A helical protein surface that mixes hydrophobic and charged side chains poses a double problem: a binder must cover the greasy parts without stripping water from charges it cannot pair. The YjcQ protein from Dethiosulfovibrio presents such a surface, and the binder here is a nanobody. Every structure and binding effect described is a computed prediction, not a measurement.

The target sequence is: MMKLETKELVLVAIYTEYQKDLPKMESISPDSIGIDPQLFNVAICKLDNEGYIRDAVMVFAGDEAFPVVVRTSKVKITNTGIEYIEGLFEIERSSRRYDKVRKVAEKLVDNVASQVLIGYITQVLAGF

The starting nanobody is: EVQLVESGGGLVQAGGSLRLSCVASGINIGNGMTAWYRQPPGNERDWVATILKSKTFYADSVKGRFTVSRDNAKNTLYLQMNSLEPEDTATYYCWDPPDLIWGQGTLVTVSS

Predicted complex (target, then binder):
Amino acid sequence: MMKLETKELVLVAIYTEYQKDLPKMESISPDSIGIDPQLFNVAICKLDNEGYIRDAVMVFAGDEAFPVVVRTSKVKITNTGIEYIEGLFEIERSSRRYDKVRKVAEKLVDNVASQVLIGYITQVLAGF
Amino acid sequence: EVQLVESGGGLVQAGGSLRLSCVASGINIGNGMTAWYRQPPGNERDWVATILKSKTFYADSVKGRFTVSRDNAKNTLYLQMNSLEPEDTATYYCWDPPDLIWGQGTLVTVSS
Repeated sequence: MMKLETKELVLVAIYTEYQKDLPKMESISPDSIGIDPQLFNVAICKLDNEGYIRDAVMVFAGDEAFPVVVRTSKVKITNTGIEYIEGLFEIERSSRRYDKVRKVAEKLVDNVASQVLIGYITQVLAGF
Repeated sequence: EVQLVESGGGLVQAGGSLRLSCVASGINIGNGMTAWYRQPPGNERDWVATILKSKTFYADSVKGRFTVSRDNAKNTLYLQMNSLEPEDTATYYCWDPPDLIWGQGTLVTVSS
């Protein structure tokens, strides 16, 4: 069974949305992928800092180390983020986009933290 | 060649039940990912339910009313639909994501 950190679950969602012809990154939210809002915000901040994504809008309150508000509408996954997910899930770069998303879902099926995320992924597959 | 053939649709009154079947040929639906979708008249297809290995997933609009199951011996996917509402009126399709094919679907009409 694959174990994933919160930031990896968030990156999987972004990777999955990226595979659509018309990605809508605002569809990725704490509720839509089943992640605690504070943990989601921390995850976005970490992914941005590590170069896996860019263009997240983050708002910090006072002296807080992590954002209190995150907006994802302009988020883009970087090549580094894509390579990380594809390496983690053993996805061939030449695979069809549909097959990439299907493989993510298949590898996550037994992960308890992934239940809501699997629902999200399934909805992405419907749009192909 | 992969084929998915849906059946079991029909006219039913609100509150009623139907069981849909999807018989697959040319592909083994075994532990793979298979799903039910529906297309209401004049609208786009909506996801209904997914079965992957032994886990099931449902759209919020059908949770608690619909149950997806699979009989691997018959290579058949089922959708048990209970407490049907007029908003459930649609053509129902099973879909095997790996092959990206759709069948003809089976029409479910729920009357008031």

Residues are numbered sequentially along each chain, not by an antibody scheme. The target offers nonpolar surface at Y98, A105, V109, I118, L125 and A126, among charged R102, E106 and D110 and polar Q115, T122 and Q123. The nanobody meets it with its three binding loops, CDR1 to CDR3, and part of its framework. Each step makes substitutions in the incumbent, the best binder so far.

After T50→Q, K55→Y and L100→E, is the nanobody predicted to bind more or less avidly? In CDR2, T50 rests on target T122 and K55 on target V109, while L100 in CDR3 lies against target Y98. Less avidly, it seems, and the starting design stays. The variant has no reliably modelled placement, so the loss cannot be traced to any one substitution.

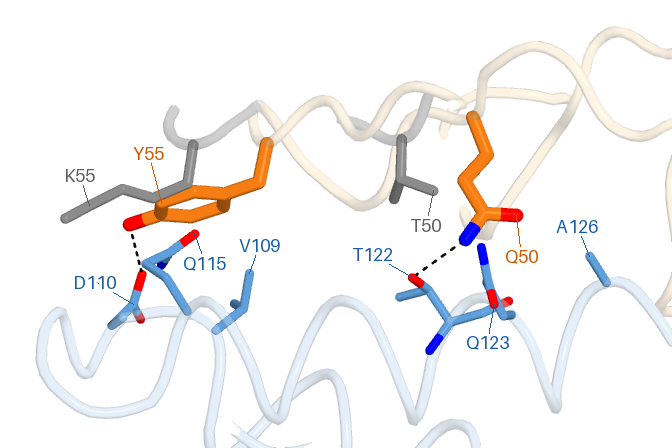
K55→Y and T50→Q near target V109, D110 and T122, with old side chains gray, new ones orange and target residues blue. Dashes in these pictures mark polar contacts in a single prediction; the text counts only contacts that most of the models share.

Do K53→F, F57→I and W95→L reduce predicted affinity? In CDR2, K53 touches target V109 and forms a salt bridge with target D110, and F57 covers target I118; W95 in CDR3 meets target Y98. Yes, they reduce it. The new contacts are uncertain, but phenylalanine cannot keep a salt bridge, which may be part of the cost.

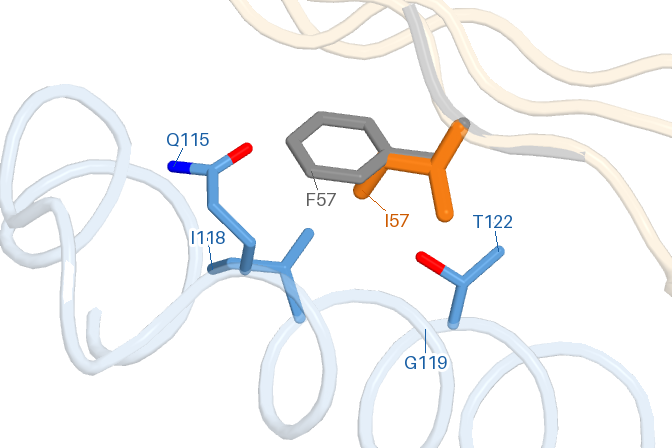
F57→I, with the variant laid onto the earlier design's pose, near target Q115, I118 and T122.

Is the combination of L52→D, K55→F and F57→I neutral for binding? L52 in CDR2 sits against target A105, E106 and V109, while K55 and F57 touch target V109 and I118 respectively. No, it is predicted to be detrimental. No dependable pose emerges, though an aspartate so near target E106 and D110 could plausibly be repelled.

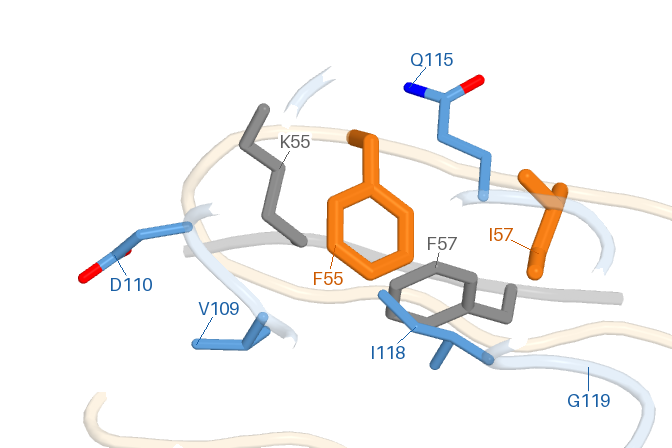
K55→F and F57→I beside target V109, D110 and I118.

How would binding shift with L52→A, K55→E and D96→N? Both CDR2 residues lean on target V109, whereas D96 in CDR3 has no lasting contact. It is expected to weaken. With the geometry unresolved, one can only suspect the loss of leucine's bulk or the arrival of a glutamate near the target's acids.

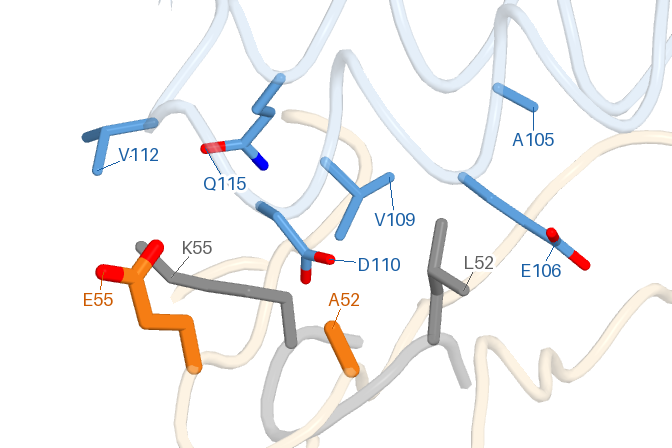
L52→A and K55→E near target A105, E106, V109 and D110.

After K55→R, F57→M and L100→K, is modelled binding more or less avid? The original side chains touch target V109, I118 and Y98, in that order. Less avid, it seems, and the starting design remains the incumbent. Although arginine keeps the charge and methionine stays hydrophobic, this variant cannot be placed with confidence, so contacts offer no explanation.

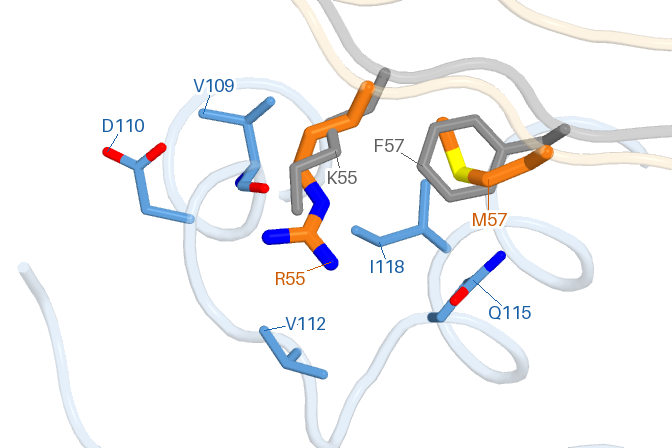
F57→M and K55→R with target V109, D110 and I118.

Does L100→Q alone, replacing the CDR3 leucine that lies on target Y98, reduce predicted affinity? No, it leaves it about as is, and the substitution is not carried forward. Glutamine still rests on the tyrosine, suggesting that this contact does not demand leucine. Elsewhere, framework Y37 gains hydrogen bonds to the target backbone at T122 and Q123, while binder L52 leaves target A105 and binder P97 leaves target Y98. Gains and losses may roughly cancel.

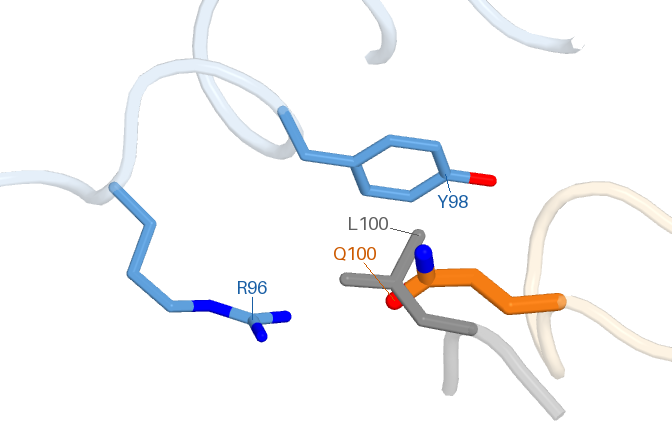
L100→Q beside target R96 and Y98.

Is L52→H a neutral change, given that this CDR2 leucine nestles against target A105, E106 and V109? No, it is predicted to be highly beneficial, and the variant becomes the incumbent. Histidine keeps the contact with V109 and adds a hydrogen bond to target D110. Its ring probably suits this boundary because it can lie against a hydrophobic side chain while offering an NH to a neighbouring acid, which leucine cannot do.

The wider interface adjusts too. M33 in CDR1 moves from target L125 to E106, and framework R45 gains hydrogen bonds with target Q123 and A126, so the benefit may not be entirely local.

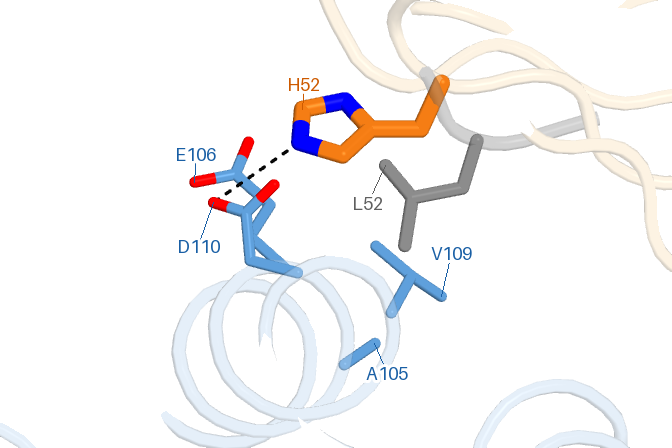
L52→H among target A105, E106, V109 and D110.

How would binding shift if this H52 design took on L100→Q, again replacing the leucine on target Y98? It is predicted to weaken greatly, so leucine stays. Glutamine keeps the Y98 contact and hydrogen-bonds to target R96, but binder M33 loses a backbone hydrogen bond with target R102, and binder R45 loses its bonds to the target backbone at A126 and F128. Those losses may contribute. The firmer lesson is that a substitution tolerated in one background can be costly in another.

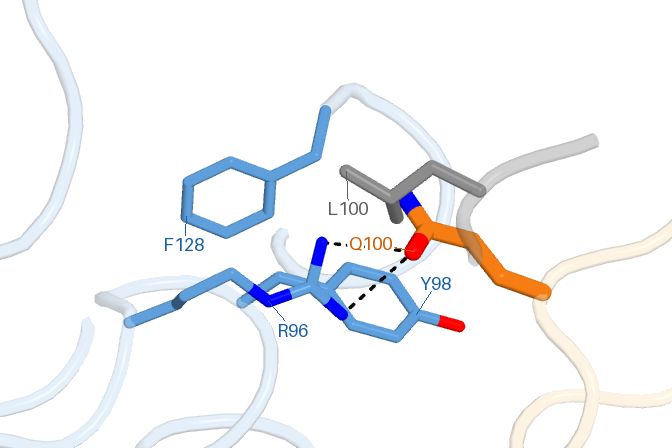
L100→Q with target R96, Y98 and F128.

After W95→F, P98→L and L100→F, all in CDR3, is binding expected to be more or less avid? In the incumbent, W95 touches target Y98 and L125, P98 makes a backbone hydrogen bond with target R96, and L100 meets target Y98. Far less avid, it seems. F95 lies on target L125 and A126, F100 reaches target Y98 and F128, and L98 only grazes the surface, without the bond to R96. The same M33 and R45 bonds vanish. New hydrophobic contacts apparently do not guarantee a better fit.

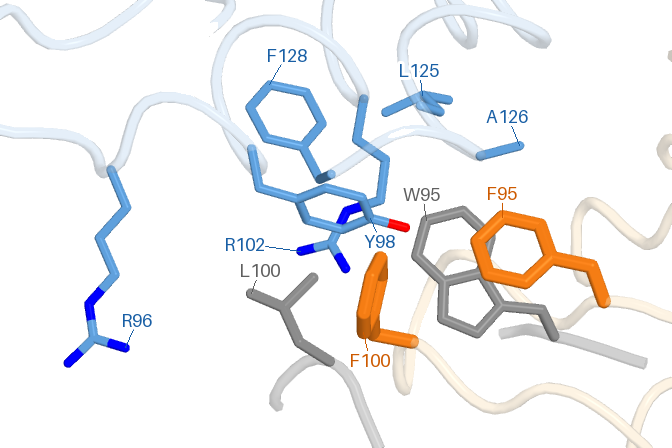
W95→F and L100→F near target Y98, L125, A126 and F128.

Do F57→M, D96→E and D99→P reduce computed affinity? F57 now spans target V109, Q115 and I118; in CDR3, D96 forms a salt bridge with target R102 and D99 brushes target R96. Yes, they reduce it sharply. There is no trustworthy pose to inspect. A longer acid might misalign the salt bridge, or proline might distort the loop, but neither effect is separated from that of the methionine.

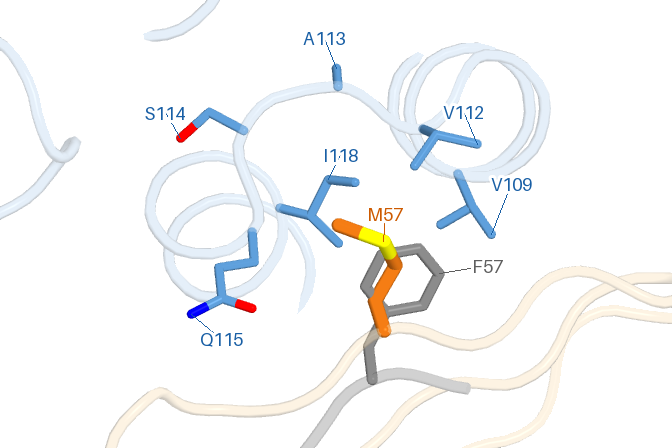
F57→M beside target V109, Q115 and I118.

Are F57→V, P98→K and L100→Q together neutral for binding? They replace the ring on target V109, Q115 and I118, the proline whose backbone bonds with target R96, and the leucine on target Y98. No, they are predicted to be beneficial, and all three join H52 in the incumbent. V57 sits on target I118, K98 lies along target R102, and Q100 keeps target Y98. Binder H52 gains packing and a hydrogen bond to the backbone at target E106, and binder K55 regains target V109.

A smaller residue at 57 may let CDR2 settle closer, though no single substitution can take the credit. The M33 and R45 bonds disappear here as well, so their loss alone cannot explain the earlier setbacks.

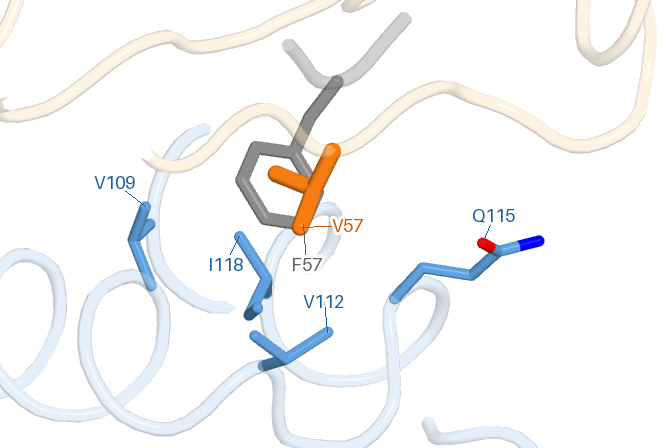
F57→V near target V109, V112, Q115 and I118.

How would binding shift with P97→N? This CDR3 proline makes a backbone hydrogen bond with target Y98 and presses on target L125. It is predicted to weaken a great deal. Asparagine keeps the backbone bond, adds hydrogen bonds to target Y98 and E106, and touches target R102. However, it gives up L125, while binder H52 loses its bond to the E106 backbone and framework D60 its bond to target Q115. An amide must shed water to enter an interface, and its new bonds may not repay that cost and the disturbance elsewhere.

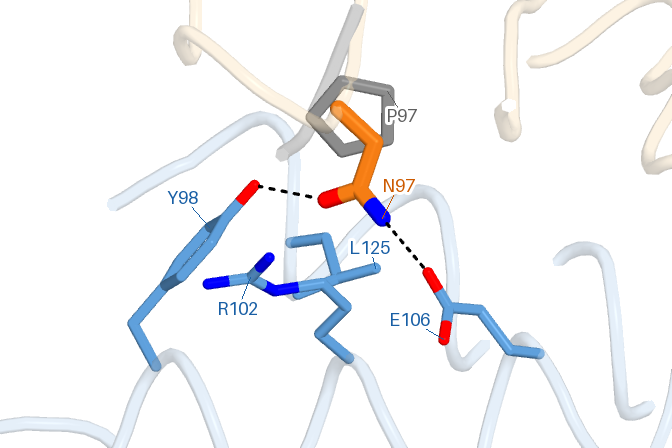
P97→N among target Y98, R102, E106 and L125.

After H52→F, does the nanobody bind more or less avidly? The histidine lies on target E106 and V109 and hydrogen-bonds to the E106 backbone and to D110. Apparently neither; predicted binding looks unchanged, and histidine stays. Phenylalanine forfeits those bonds but lies against all three residues, while binder K55 gains a bond to the backbone of target D110. A flat ring may therefore be much of what this position needs, with packing able to stand in for hydrogen bonding.

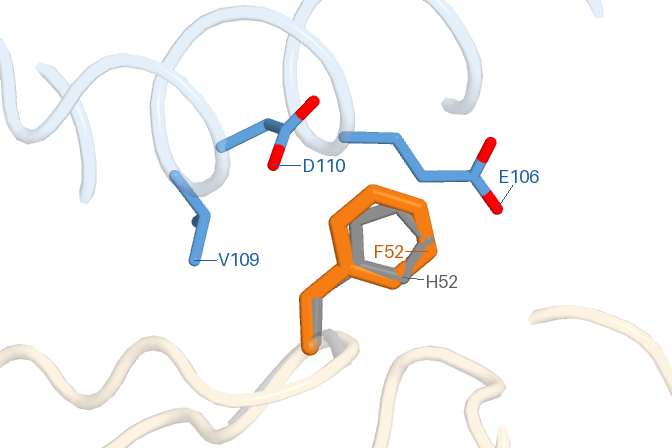
H52→F against target E106, V109 and D110.

Do T50→Y, H52→N and Y58→I, all in CDR2, reduce predicted affinity? T50 only skims target V109 and T122, and Y58 skims target Q115, whereas H52 engages target E106, V109 and D110. Yes, they reduce it severely. Y50 contacts V109 and T122, and I58 makes a backbone hydrogen bond with Q115. N52 still bonds to D110 but loses the ring's packing, and binder K53 loses its salt bridge to that acid. This fits the idea that a hydrogen bond at 52 is insufficient, although the bulky tyrosine could also be responsible.

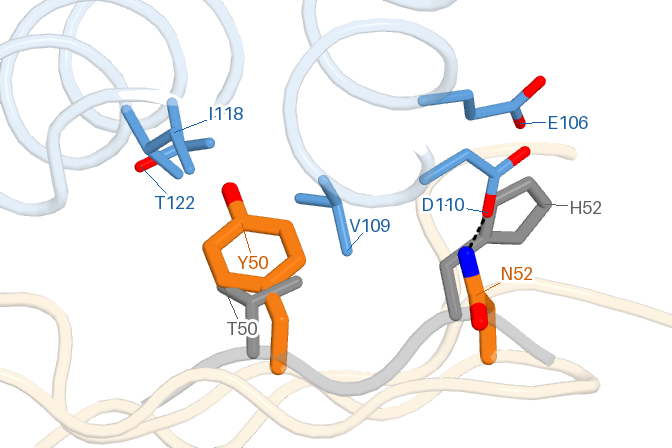
H52→N and T50→Y near target E106, V109, D110 and T122.

Is the set K53→V, K55→Y and Q100→I neutral for binding? K53 pairs with target D110, K55 stretches over target V109, D110 and V112, and Q100 rests on target Y98. No, it is predicted to be strongly detrimental. The variant finds no convincing position on the target. Removing both lysines beside an acidic patch is a reasonable suspect, though the change at 100 may also matter.

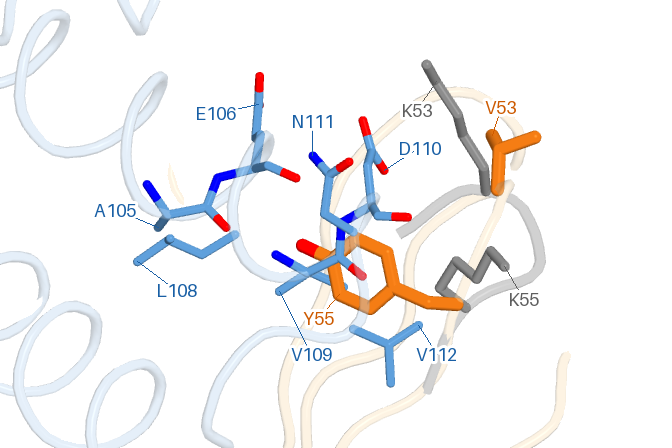
K55→Y and K53→V, with the variant laid onto the earlier design's pose, near target V109, D110 and V112.

How would binding shift if the nanobody took on T50→I, Y58→T and P97→A? T50 lightly touches target V109 and T122, Y58 hardly reaches target Q115, and P97 contacts target L125 and bonds through its backbone with target Y98. It is expected to strengthen, and this variant becomes the incumbent. I50 settles on T122, while T58 remains peripheral. A97 keeps the backbone bond and touches target R102, and binder W95 gains contact with target T122, although H52 loses its bond to the target's E106 backbone.

Better nonpolar cover of T122, whose side chain carries a methyl group, is a plausible reason. Alanine may also fit where asparagine was disruptive, but these contributions are not isolated.

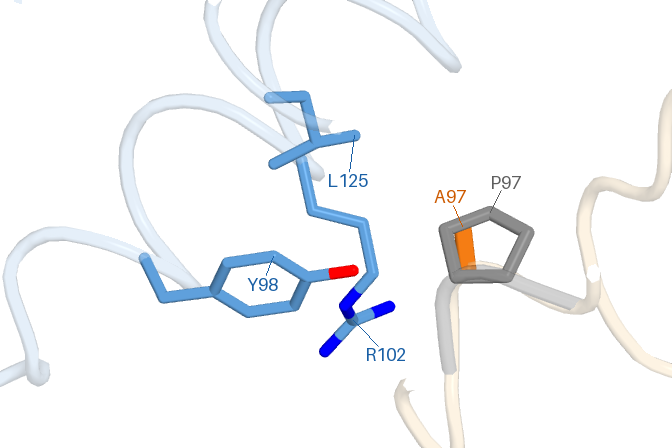
P97→A beside target Y98, R102 and L125.

After T58→Q, at a CDR2 position that only brushes target Q115, is binding more or less avid? Apparently neither; the prediction is about the same, and threonine stays. Glutamine makes equally little contact, so this side chain probably has little to contribute.

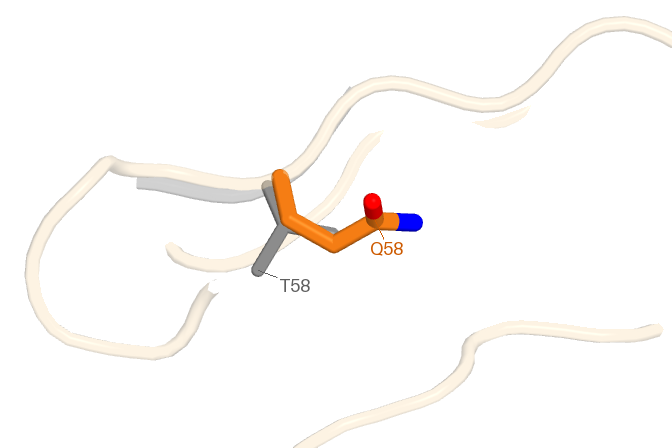
T58→Q, with no target residue close enough to be drawn.

The best design overall carries T50→I, L52→H, F57→V, Y58→T, P97→A, P98→K and L100→Q. It is predicted to bind far better than the starting nanobody, with a confidently modelled interface.

Its sequence is: EVQLVESGGGLVQAGGSLRLSCVASGINIGNGMTAWYRQPPGNERDWVAIIHKSKTVTADSVKGRFTVSRDNAKNTLYLQMNSLEPEDTATYYCWDAKDQIWGQGTLVTVSS

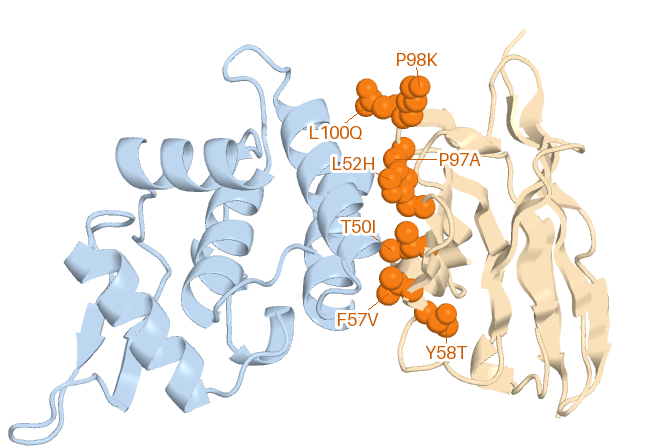
The whole final complex, with the target pale blue, the binder pale orange and the side chains that differ from the start as orange spheres.

Against this target, the predictions favor a ring at binder position 52, lying across target E106 and V109 beside D110. Histidine gives the clearest gain from a single substitution, and phenylalanine does about as well. The favored designs keep K53 for a salt bridge with target D110 and K55 to lie over target V109 and V112. They also suggest compact hydrophobic residues at 50 and 57, isoleucine on target T122 and valine on target I118, though both arrive with other substitutions. Position 58 appears permissive.

In CDR3, the favored arrangement has W95 covering target T122, L125 and A126, a small residue at 97 preserving the backbone bond with target Y98, and residue 100 resting on that tyrosine, where glutamine's value depends on context. Binder M33 covers target A105 and E106, and framework Y37, R45, W47, D60 and W102 support the interface along the target helix from Q115 to A126.

The predictions argue against asparagine at 97 and, less certainly because the substitutions come in groups, against acids at 52 or 55, a small residue at 52, and removal of the CDR2 lysines or W95. On the whole they favor side chains that fit the nonpolar surface while accommodating nearby charges over those that merely add hydrogen bonds or hydrophobic bulk.